Designing a minibinder against a YdhG-like domain-containing protein

A tyrosine on a loop is the most distinctive residue of this site on the target, a YdhG-like domain-containing protein. Its broad ring offers a resting place for nonpolar side chains, next to strands that mix hydrophobic and polar groups. The structures and binding effects described here were all predicted, not measured.

Target sequence: MATKSKNDSAAVEAYLATLPQNEQDALESLRRLIKETVPQVEERISYGTTVMFSLGHDLVGFVSQKKHLSFFTASPKLAAAMKDEITKTHKVSGATIHFTPDNPLPTPLVEKIIKARLSENKASRRLNNGLEA

Starting binder, 86 residues: GPFSFFSDDDDEIDEEVAAMILRDMLESGDVEAIIKLLRSVRNRRLLLRILRVMDYAFRKGGYSKFSKSDRRRLYRELKRAIKKAQ

Backbone model:
Amino acid sequence: MATKSKNDSAAVEAYLATLPQNEQDALESLRRLIKETVPQVEERISYGTTVMFSLGHDLVGFVSQKKHLSFFTASPKLAAAMKDEITKTHKVSGATIHFTPDNPLPTPLVEKIIKARLSENKASRRLNNGLEA
Amino acid sequence: GPFSFFSDDDDEIDEEVAAMILRDMLESGDVEAIIKLLRSVRNRRLLLRILRVMDYAFRKGGYSKFSKSDRRRLYRELKRAIKKAQ
Repeated sequence: MATKSKNDSAAVEAYLATLPQNEQDALESLRRLIKETVPQVEERISYGTTVMFSLGHDLVGFVSQKKHLSFFTASPKLAAAMKDEITKTHKVSGATIHFTPDNPLPTPLVEKIIKARLSENKASRRLNNGLEA
Repeated sequence: GPFSFFSDDDDEIDEEVAAMILRDMLESGDVEAIIKLLRSVRNRRLLLRILRVMDYAFRKGGYSKFSKSDRRRLYRELKRAIKKAQ
């Protein structure tokens, strides 16, 4: 990956400040949870106005949309594997989970997704390096 | 060289993430979000992938939240972005 950090918390904070207060509060809570779960995670604005979190590779992300907030798992396979659990409380669309300030993502669910994504990225790197049994 | 524009891991992950984000914006009918996405992308290969995703979505008719005018606007913005891209 790049030898230079792509972290830009100032840009993330500026983006959040443009949102209605309830969305700002909800996404700040999610942002805090992500950073607590992965203390070394880098955050940046990417793909227009999406907040992306990465640790070497893209991990998860979020964005405010017209009628909901979106949490990107960055893994359609993971979203499909967890669909029954997620759809108890939230809508899944491909690799994306929709939520609102009034129906936030449960902390255990977010932590589980992040940890699974870390494991997927580690396994992928091991296979790409070619030789782990 | 030409492979420096398509770094092995970053290009594949970026394209999948971009497609995921775009599909969510298409499903929500958020024209302004899509335009911001199109204007922020400088990678020609990614923009061509976005074109294919939009073509499929609009031809299939599952994204009825967009007027014909909105669709023309989105294609106009996409074509402008492709012309400016590397």

At the start, binder Asp14, Val17, Ala18 and Ile21 on helix 2, with Leu37 on helix 3, surrounded that tyrosine, target Tyr47. Farther along helix 2, Met20 lay against target Ala74 and Ala95, while Asp24 and Glu27 made hydrogen bonds. Each step mutated the parent sequence, meaning the best design up to that point, and was compared with it.

The first step, F3Y/F6L, changed two phenylalanines in binder helix 1, neither in lasting contact with the target. The predicted effect was positive, and this became the parent sequence. The new residues made no lasting contact either, although binder Val17 gained packing against target Phe72, and binder Ser28 a hydrogen bond to target His68. Any benefit was presumably indirect.

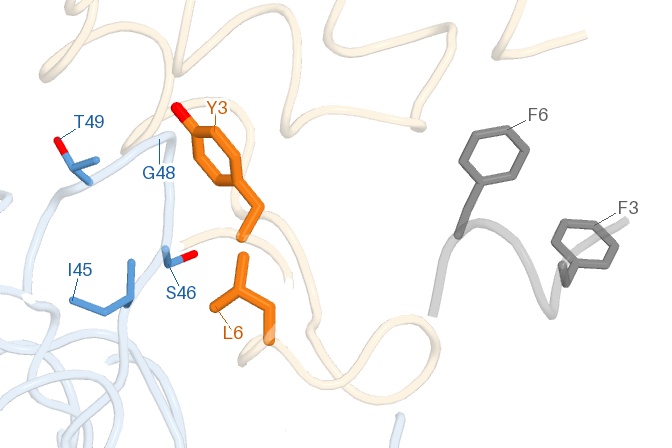
F3Y/F6L with target Ile45, Ser46, Gly48 and Thr49, the old binder overlaid on the new pose; old side chains are gray, new ones orange and target residues blue. Each close-up shows one of several predicted models, with close polar atoms joined by dashes; the text goes by what most predictions agree on, which may be fewer bonds.

D10E/L37Y altered Asp10 in helix 2, which grazed target Lys4, and Leu37, which rested on target Tyr47. Computed binding went down. Tyr37 reached target Tyr47 and Gly48, but the binder shifted and its Ser40 lost a hydrogen bond to the Gly48 backbone. Glu10 had no regular partner. The larger ring may have crowded this loop.

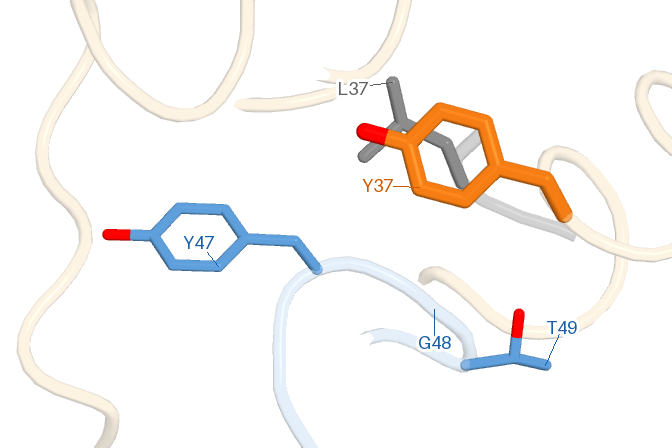
L37Y with target Tyr47, Gly48 and Thr49.

D24K/E27Q replaced two acids. Binder Asp24 had hydrogen-bonded to target Ser70 and His98 and touched Thr96, while Glu27 had a salt bridge to target Lys91 and a hydrogen bond to Ser93. The variant was predicted to bind far more weakly and could not be placed reliably. A lysine side chain cannot accept hydrogen bonds as aspartate does, and glutamine cannot form a salt bridge, so either loss could have contributed.

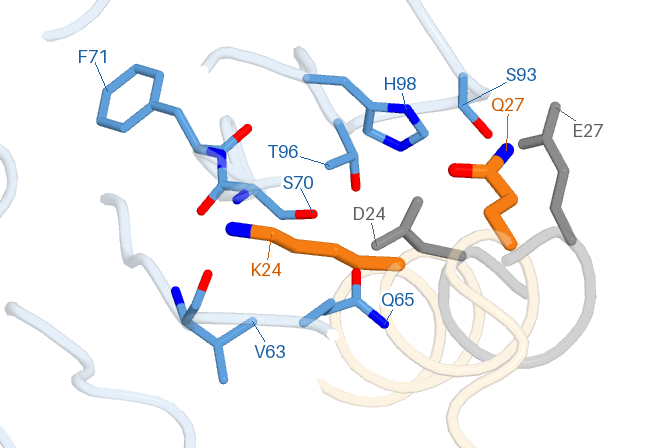
D24K/E27Q overlaid on the parent's pose, with target Ser70, Ser93, Thr96 and His98.

In Y3Q/M20N, binder Tyr3 had no regular partner, whereas Met20 had spanned target Phe72, Ala74, Pro76 and Ala95. The pair was predicted to diminish binding. Asn20 kept only Phe72 and Ala95 as the binder moved, and Gln3 stayed unengaged. A short polar amide probably covered this nonpolar patch less well than methionine.

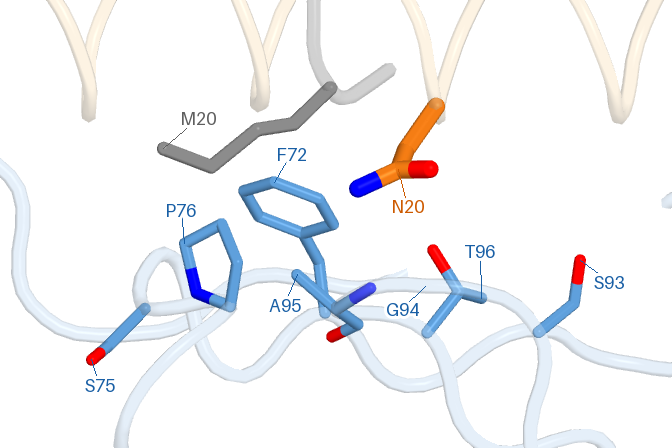
M20N with target Phe72, Pro76 and Ala95.

D24T/D30L changed Asp24, the partner of target Ser70 and His98, and the binder loop residue Asp30, which hydrogen-bonded to the backbone of target Lys66. The predicted effect was strongly negative, with no dependable bound structure. Threonine may have lacked the reach and charge for that polar site, and leucine has no side-chain group for hydrogen bonding.

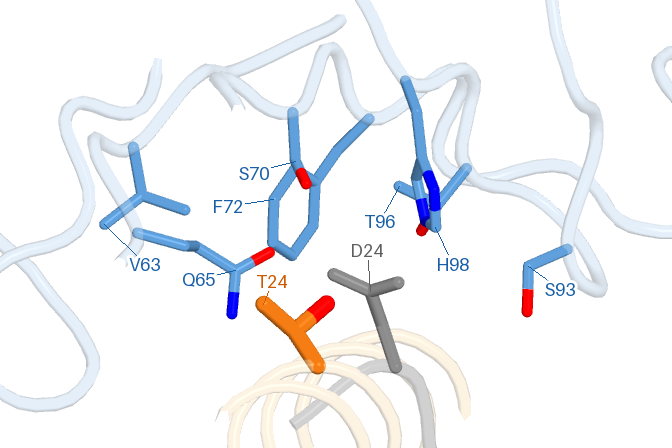
D24T with target Ser70, Phe72, Thr96 and His98.

Next came M20K/I21V, at binder Met20 on the patch around target Ala74 and at Ile21, which bridged target Tyr47 and Phe72. Computed binding fell sharply, and the binder's position became uncertain. Plausibly, lysine brought a charge onto a nonpolar surface while the smaller valine left space between the aromatic rings.

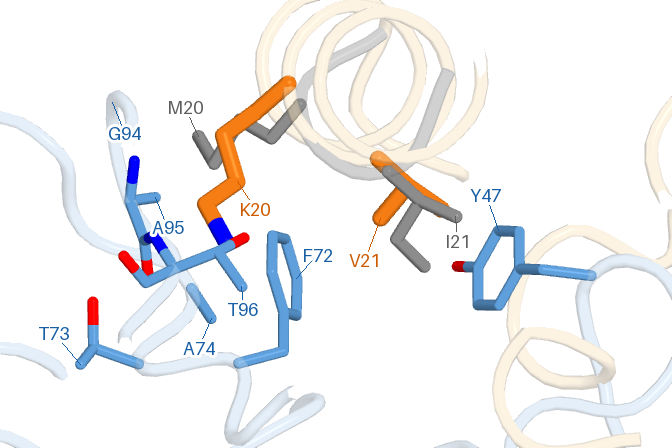
M20K/I21V overlaid on the parent's pose, with target Tyr47, Phe72, Ala74 and Ala95.

E12D/A18F/I21T lay entirely in helix 2. Glu12 had brushed target Lys6, Arg44 and Tyr47, Ala18 had sat against Tyr47, and Ile21 had touched both that ring and target Phe72. Much weaker binding was predicted, without a trustworthy placement. Phenylalanine may have been too bulky for alanine's space, or threonine too small and polar for isoleucine's.

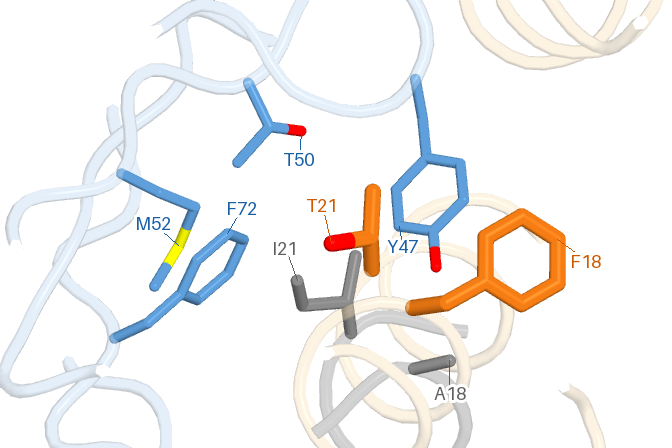
A18F/I21T with target Tyr47, Thr50, Met52 and Phe72.

Y3F/F5L returned to helix 1, where Tyr3 had no persistent contact and Phe5 only skimmed target Ala11 and Ala14. The predicted effect was negative. Neither new residue engaged the target, but the binder shifted and its Val17 left target Phe72. The local contacts do not explain that movement.

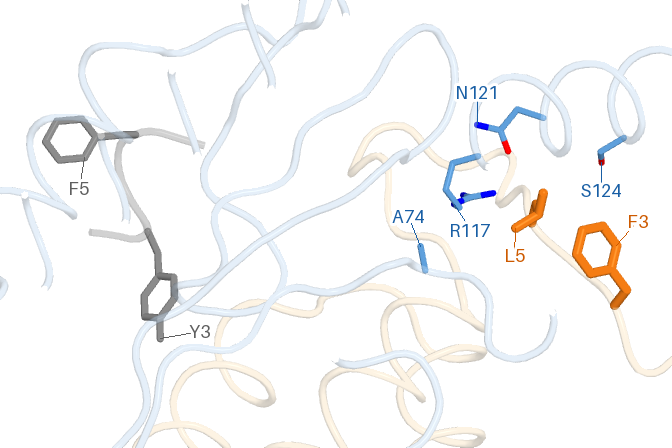
Y3F/F5L, the old binder overlaid on the new pose, with target Ala74, Arg117, Asn121 and Ser124.

F5D/D14Y/A18Y changed the peripheral binder Phe5 and two neighbours of target Tyr47. Ala18 lay against it, and Asp14 made a backbone hydrogen bond to it while sitting near the like charge of target Asp58. This set was predicted to diminish binding greatly. Asp5 made no lasting contact, Tyr14 made only glancing ones, and Tyr18 still met Tyr47. The displaced binder lost hydrogen bonds to the backbones of target Gly48 and Lys66, suggesting that the added bulk outweighed any relief of charge repulsion.

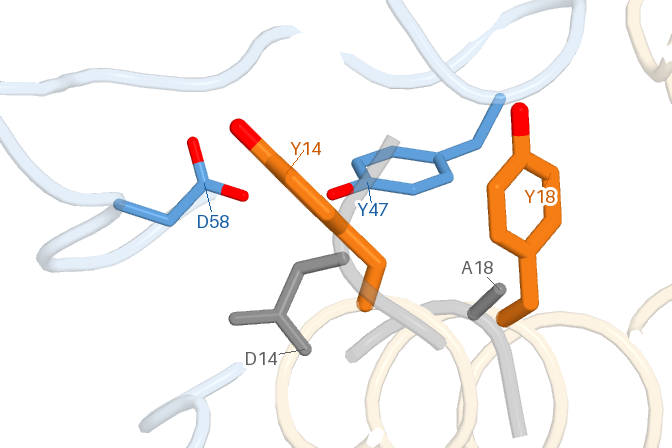
D14Y/A18Y with target Tyr47 and Asp58.

D24L/S28Y replaced helix 2 residues that made hydrogen bonds, Asp24 to target Ser70 and His98 and Ser28 to target His68. Computed binding dropped steeply, and no reliable complex emerged. Leucine resembles aspartate in shape but cannot satisfy polar partners, which is a likely cause, though the large tyrosine could also have interfered.

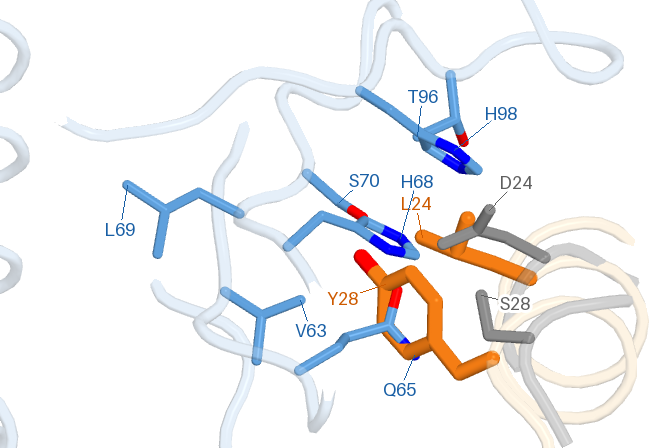
D24L/S28Y overlaid on the parent's pose, with target Gln65, His68, Ser70 and His98.

E27M/S28G/K36Y involved binder Glu27, paired with target Lys91 and Ser93, binder Ser28, bonded to target His68, and Lys36 in helix 3, lightly touching target Gly48 and Thr49. The variant was predicted to bind much more weakly, and its contacts could not be assigned. Lost polar interactions and a helix loosened by glycine are both reasonable explanations.

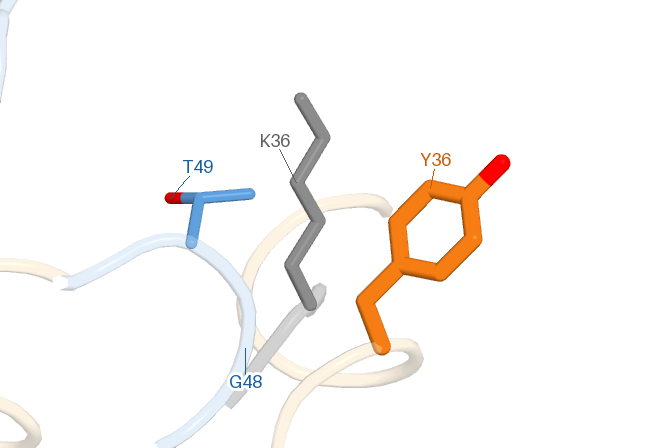
K36Y with target Gly48 and Thr49.

I13E/V17I/L37M changed binder residues that all leaned on target Tyr47, with Val17 also touching target Phe72. Computed binding went up, and all three mutations entered the parent sequence. Glu13 hydrogen-bonded to target His57, Ile17 lay against target Asp58, and Met37 stayed on Tyr47. In the shifted complex, binder Asp24 and Ser28 reached target Gln65, although binder Asp30 lost its bond to target Lys66. The new polar contact and a flexible methionine may have allowed better seating, but no mutation was tested alone.

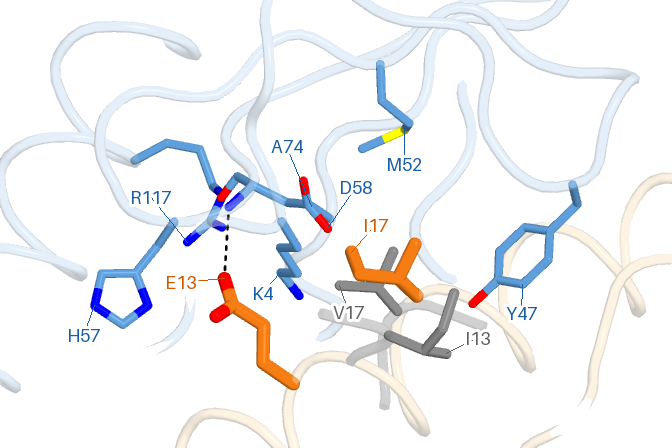
I13E/V17I with target Tyr47, His57, Asp58 and Arg117.

Y3W/M25S replaced the unengaged binder Tyr3 and, in helix 2, Met25, which rested against target Thr49. Predicted binding was essentially unchanged, so the parent sequence stayed. Trp3 grazed target Asn129, Ser25 hydrogen-bonded to target Gln65, and binder Asp10 bonded to target His57. These gains may have offset the packing lost at Thr49.

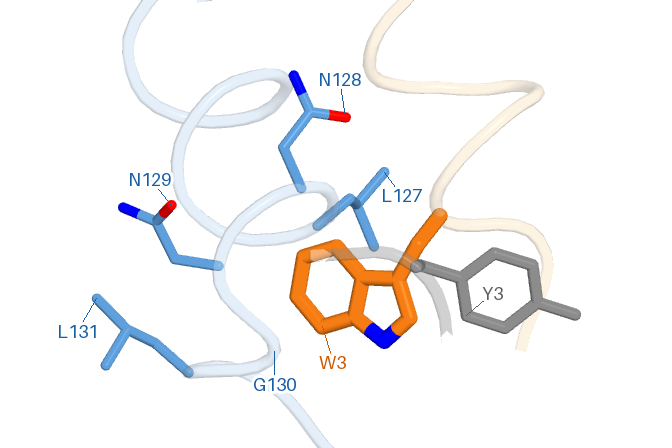
Y3W with target Leu127, Asn128, Asn129 and Leu131.

Before D24N/V41K, binder Asp24 was hydrogen-bonded to target Gln65 and Ser70 and lay against Phe72, while Val41, in a binder loop, touched target Tyr47. The predicted effect was large and negative. The binder shifted, with Asn24 keeping the Gln65 bond and touching target Thr96 but losing Ser70 and Phe72. Lys41 remained on Tyr47. Since asparagine nearly matches aspartate in size, the charge may have mattered, though the new lysine could share the blame.

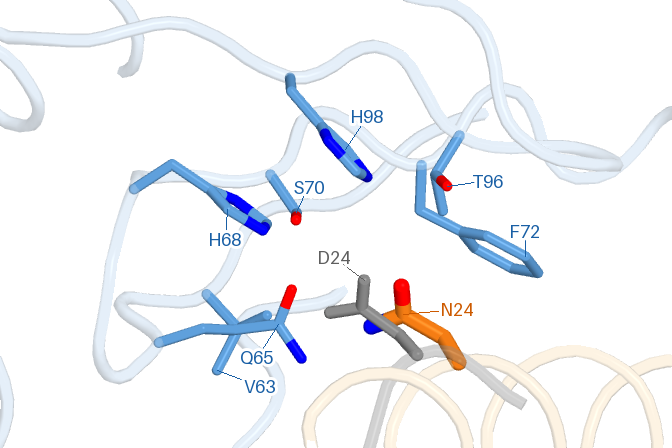
D24N with target Gln65, Ser70, Phe72 and Thr96.

E13Q/D24I/K36W changed the binder's hydrogen-bond partners for target His57 (Glu13) and for target Gln65 and Ser70 (Asp24), plus Lys36, which lay along target Gly48 and Thr49. Computed binding went far down. The binder adopted a different arrangement, with Gln13 at target Gln65, Ile24 at target Tyr47 and Ala74, and Trp36 at target Pro76, Lys77 and Ala80. The original polar contacts had probably helped to set its orientation.

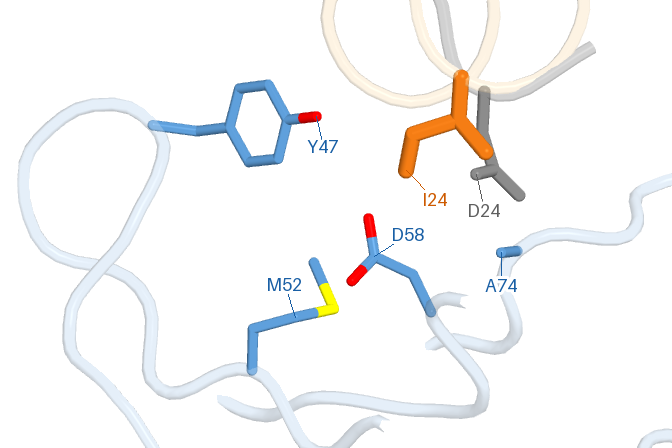
D24I, the old binder overlaid on the new pose, with target Tyr47, Met52, Asp58 and Ala74.

M25F/L46V altered binder Met25, on target Thr49, and Leu46 in helix 4, on target Tyr47. The pair was predicted to boost binding and was carried into the parent sequence. Phe25 settled against target Gln65, Val46 had no lasting contact, and binder Glu13 gained a salt bridge to target Arg117. The ring may have offered the glutamine a broad packing surface, but the shorter residue at 46 could also have helped.

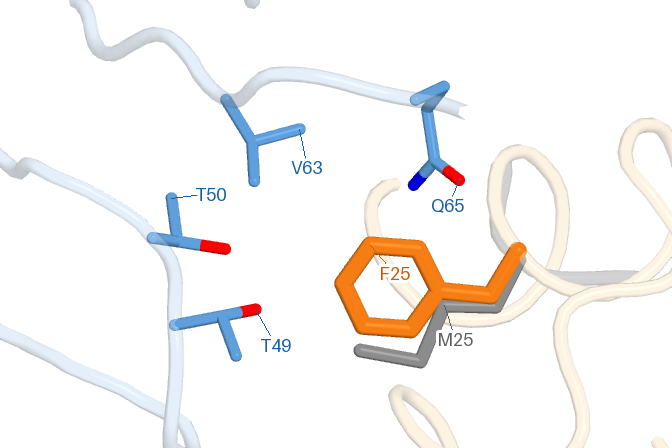
M25F with target Thr49, Thr50, Val63 and Gln65.

D10N/I21L changed binder Asp10, just touching target His57, and Ile21, nestled among target Tyr47, Thr50 and Phe72. The predicted effect was about neutral, and the parent sequence was retained. Leu21 kept the same partners, as might be expected of an equally sized hydrophobe, and Asn10 brushed target Lys4. As the binder shifted, its Glu13 traded target Arg117 for Lys4 and the Asp58 backbone, while its Asp24 lost target Ser70 and Phe72. Gains and losses apparently balanced.

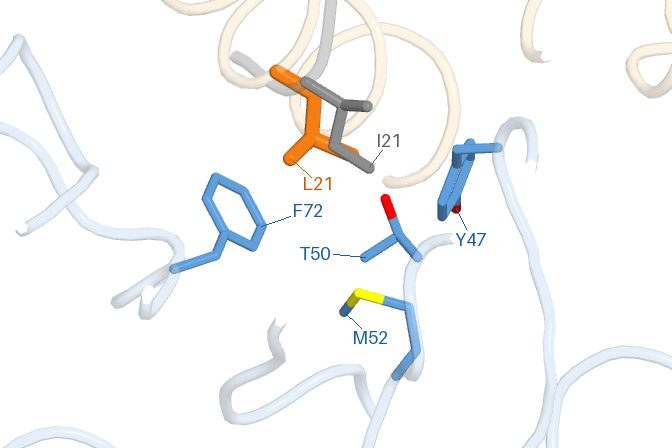
I21L with target Tyr47, Thr50, Met52 and Phe72.

D9Y/D24Q/K36W replaced the unengaged Asp9 in helix 2, Asp24, then bonded to target Ser70 and His98 beside Phe72, and Lys36, on target Thr49. This variant was predicted to bind far more weakly. Tyr9 met target His57 and Ser124, and Trp36 covered target Gly48 and Thr49. Gln24 kept His98 and Phe72 but lost Ser70, and the shifted binder gave up its salt bridge to target Arg117 and the packing of Phe25 on target Gln65. Extra aromatic contact seemingly could not make up for these losses.

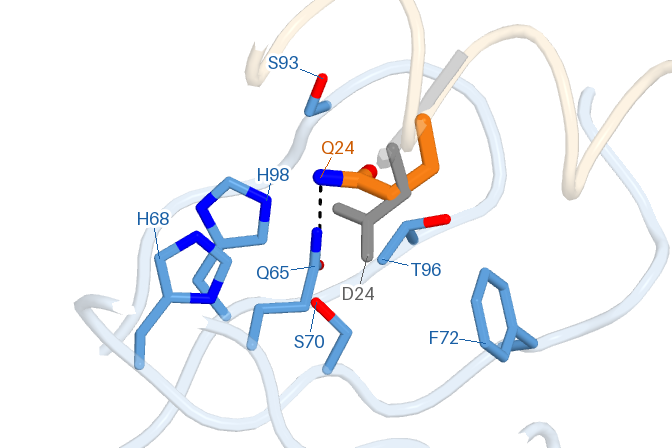
D24Q with target Gln65, Ser70, Phe72 and His98.

The best design overall came from the M25F/L46V step and carried F3Y/F6L/I13E/V17I/M25F/L37M/L46V. It was predicted to bind far more tightly than the start, with a confidently modelled interface.

Final binder sequence: GPYSFLSDDDDEEDEEIAAMILRDFLESGDVEAIIKMLRSVRNRRVLLRILRVMDYAFRKGGYSKFSKSDRRRLYRELKRAIKKAQ

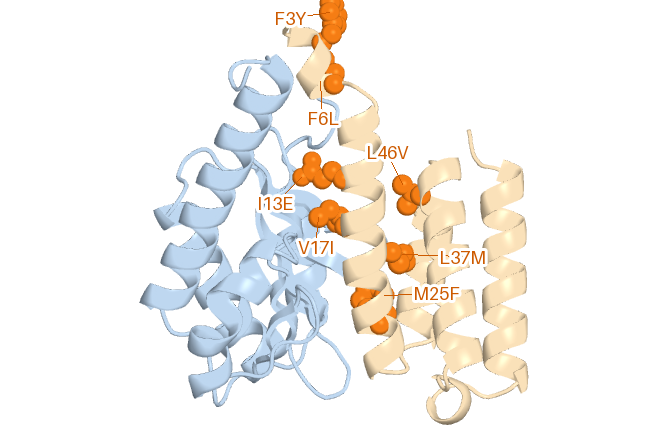
The whole final complex, with the target pale blue, the binder pale orange and side chains that differ from the start as orange spheres.

For this target, the predictions favored a nonpolar cradle around target Tyr47, built from binder Ile17, a small Ala18, Ile21, Met37 and Val41, with Ser40 bonding to the target Gly48 backbone. Binder position 21 accepted isoleucine or leucine between target Tyr47 and Phe72, and methionine at 20 suited the patch formed by target Phe72, Ala74 and Ala95.

Around that core, they favored acids on the binder: Asp24 for target Ser70 and His98, Glu27 for target Lys91 and Ser93, and Glu13 for target His57 and Arg117. Asp24 had the strongest support, since every variant lacking it fared far worse, although each also carried other mutations. Binder Phe25 and Ser28 completed the interface at target Gln65. The predictions argued against replacing Asp24 or Glu27, putting aromatic bulk at binder position 18, making 20 polar or charged, or shrinking 21.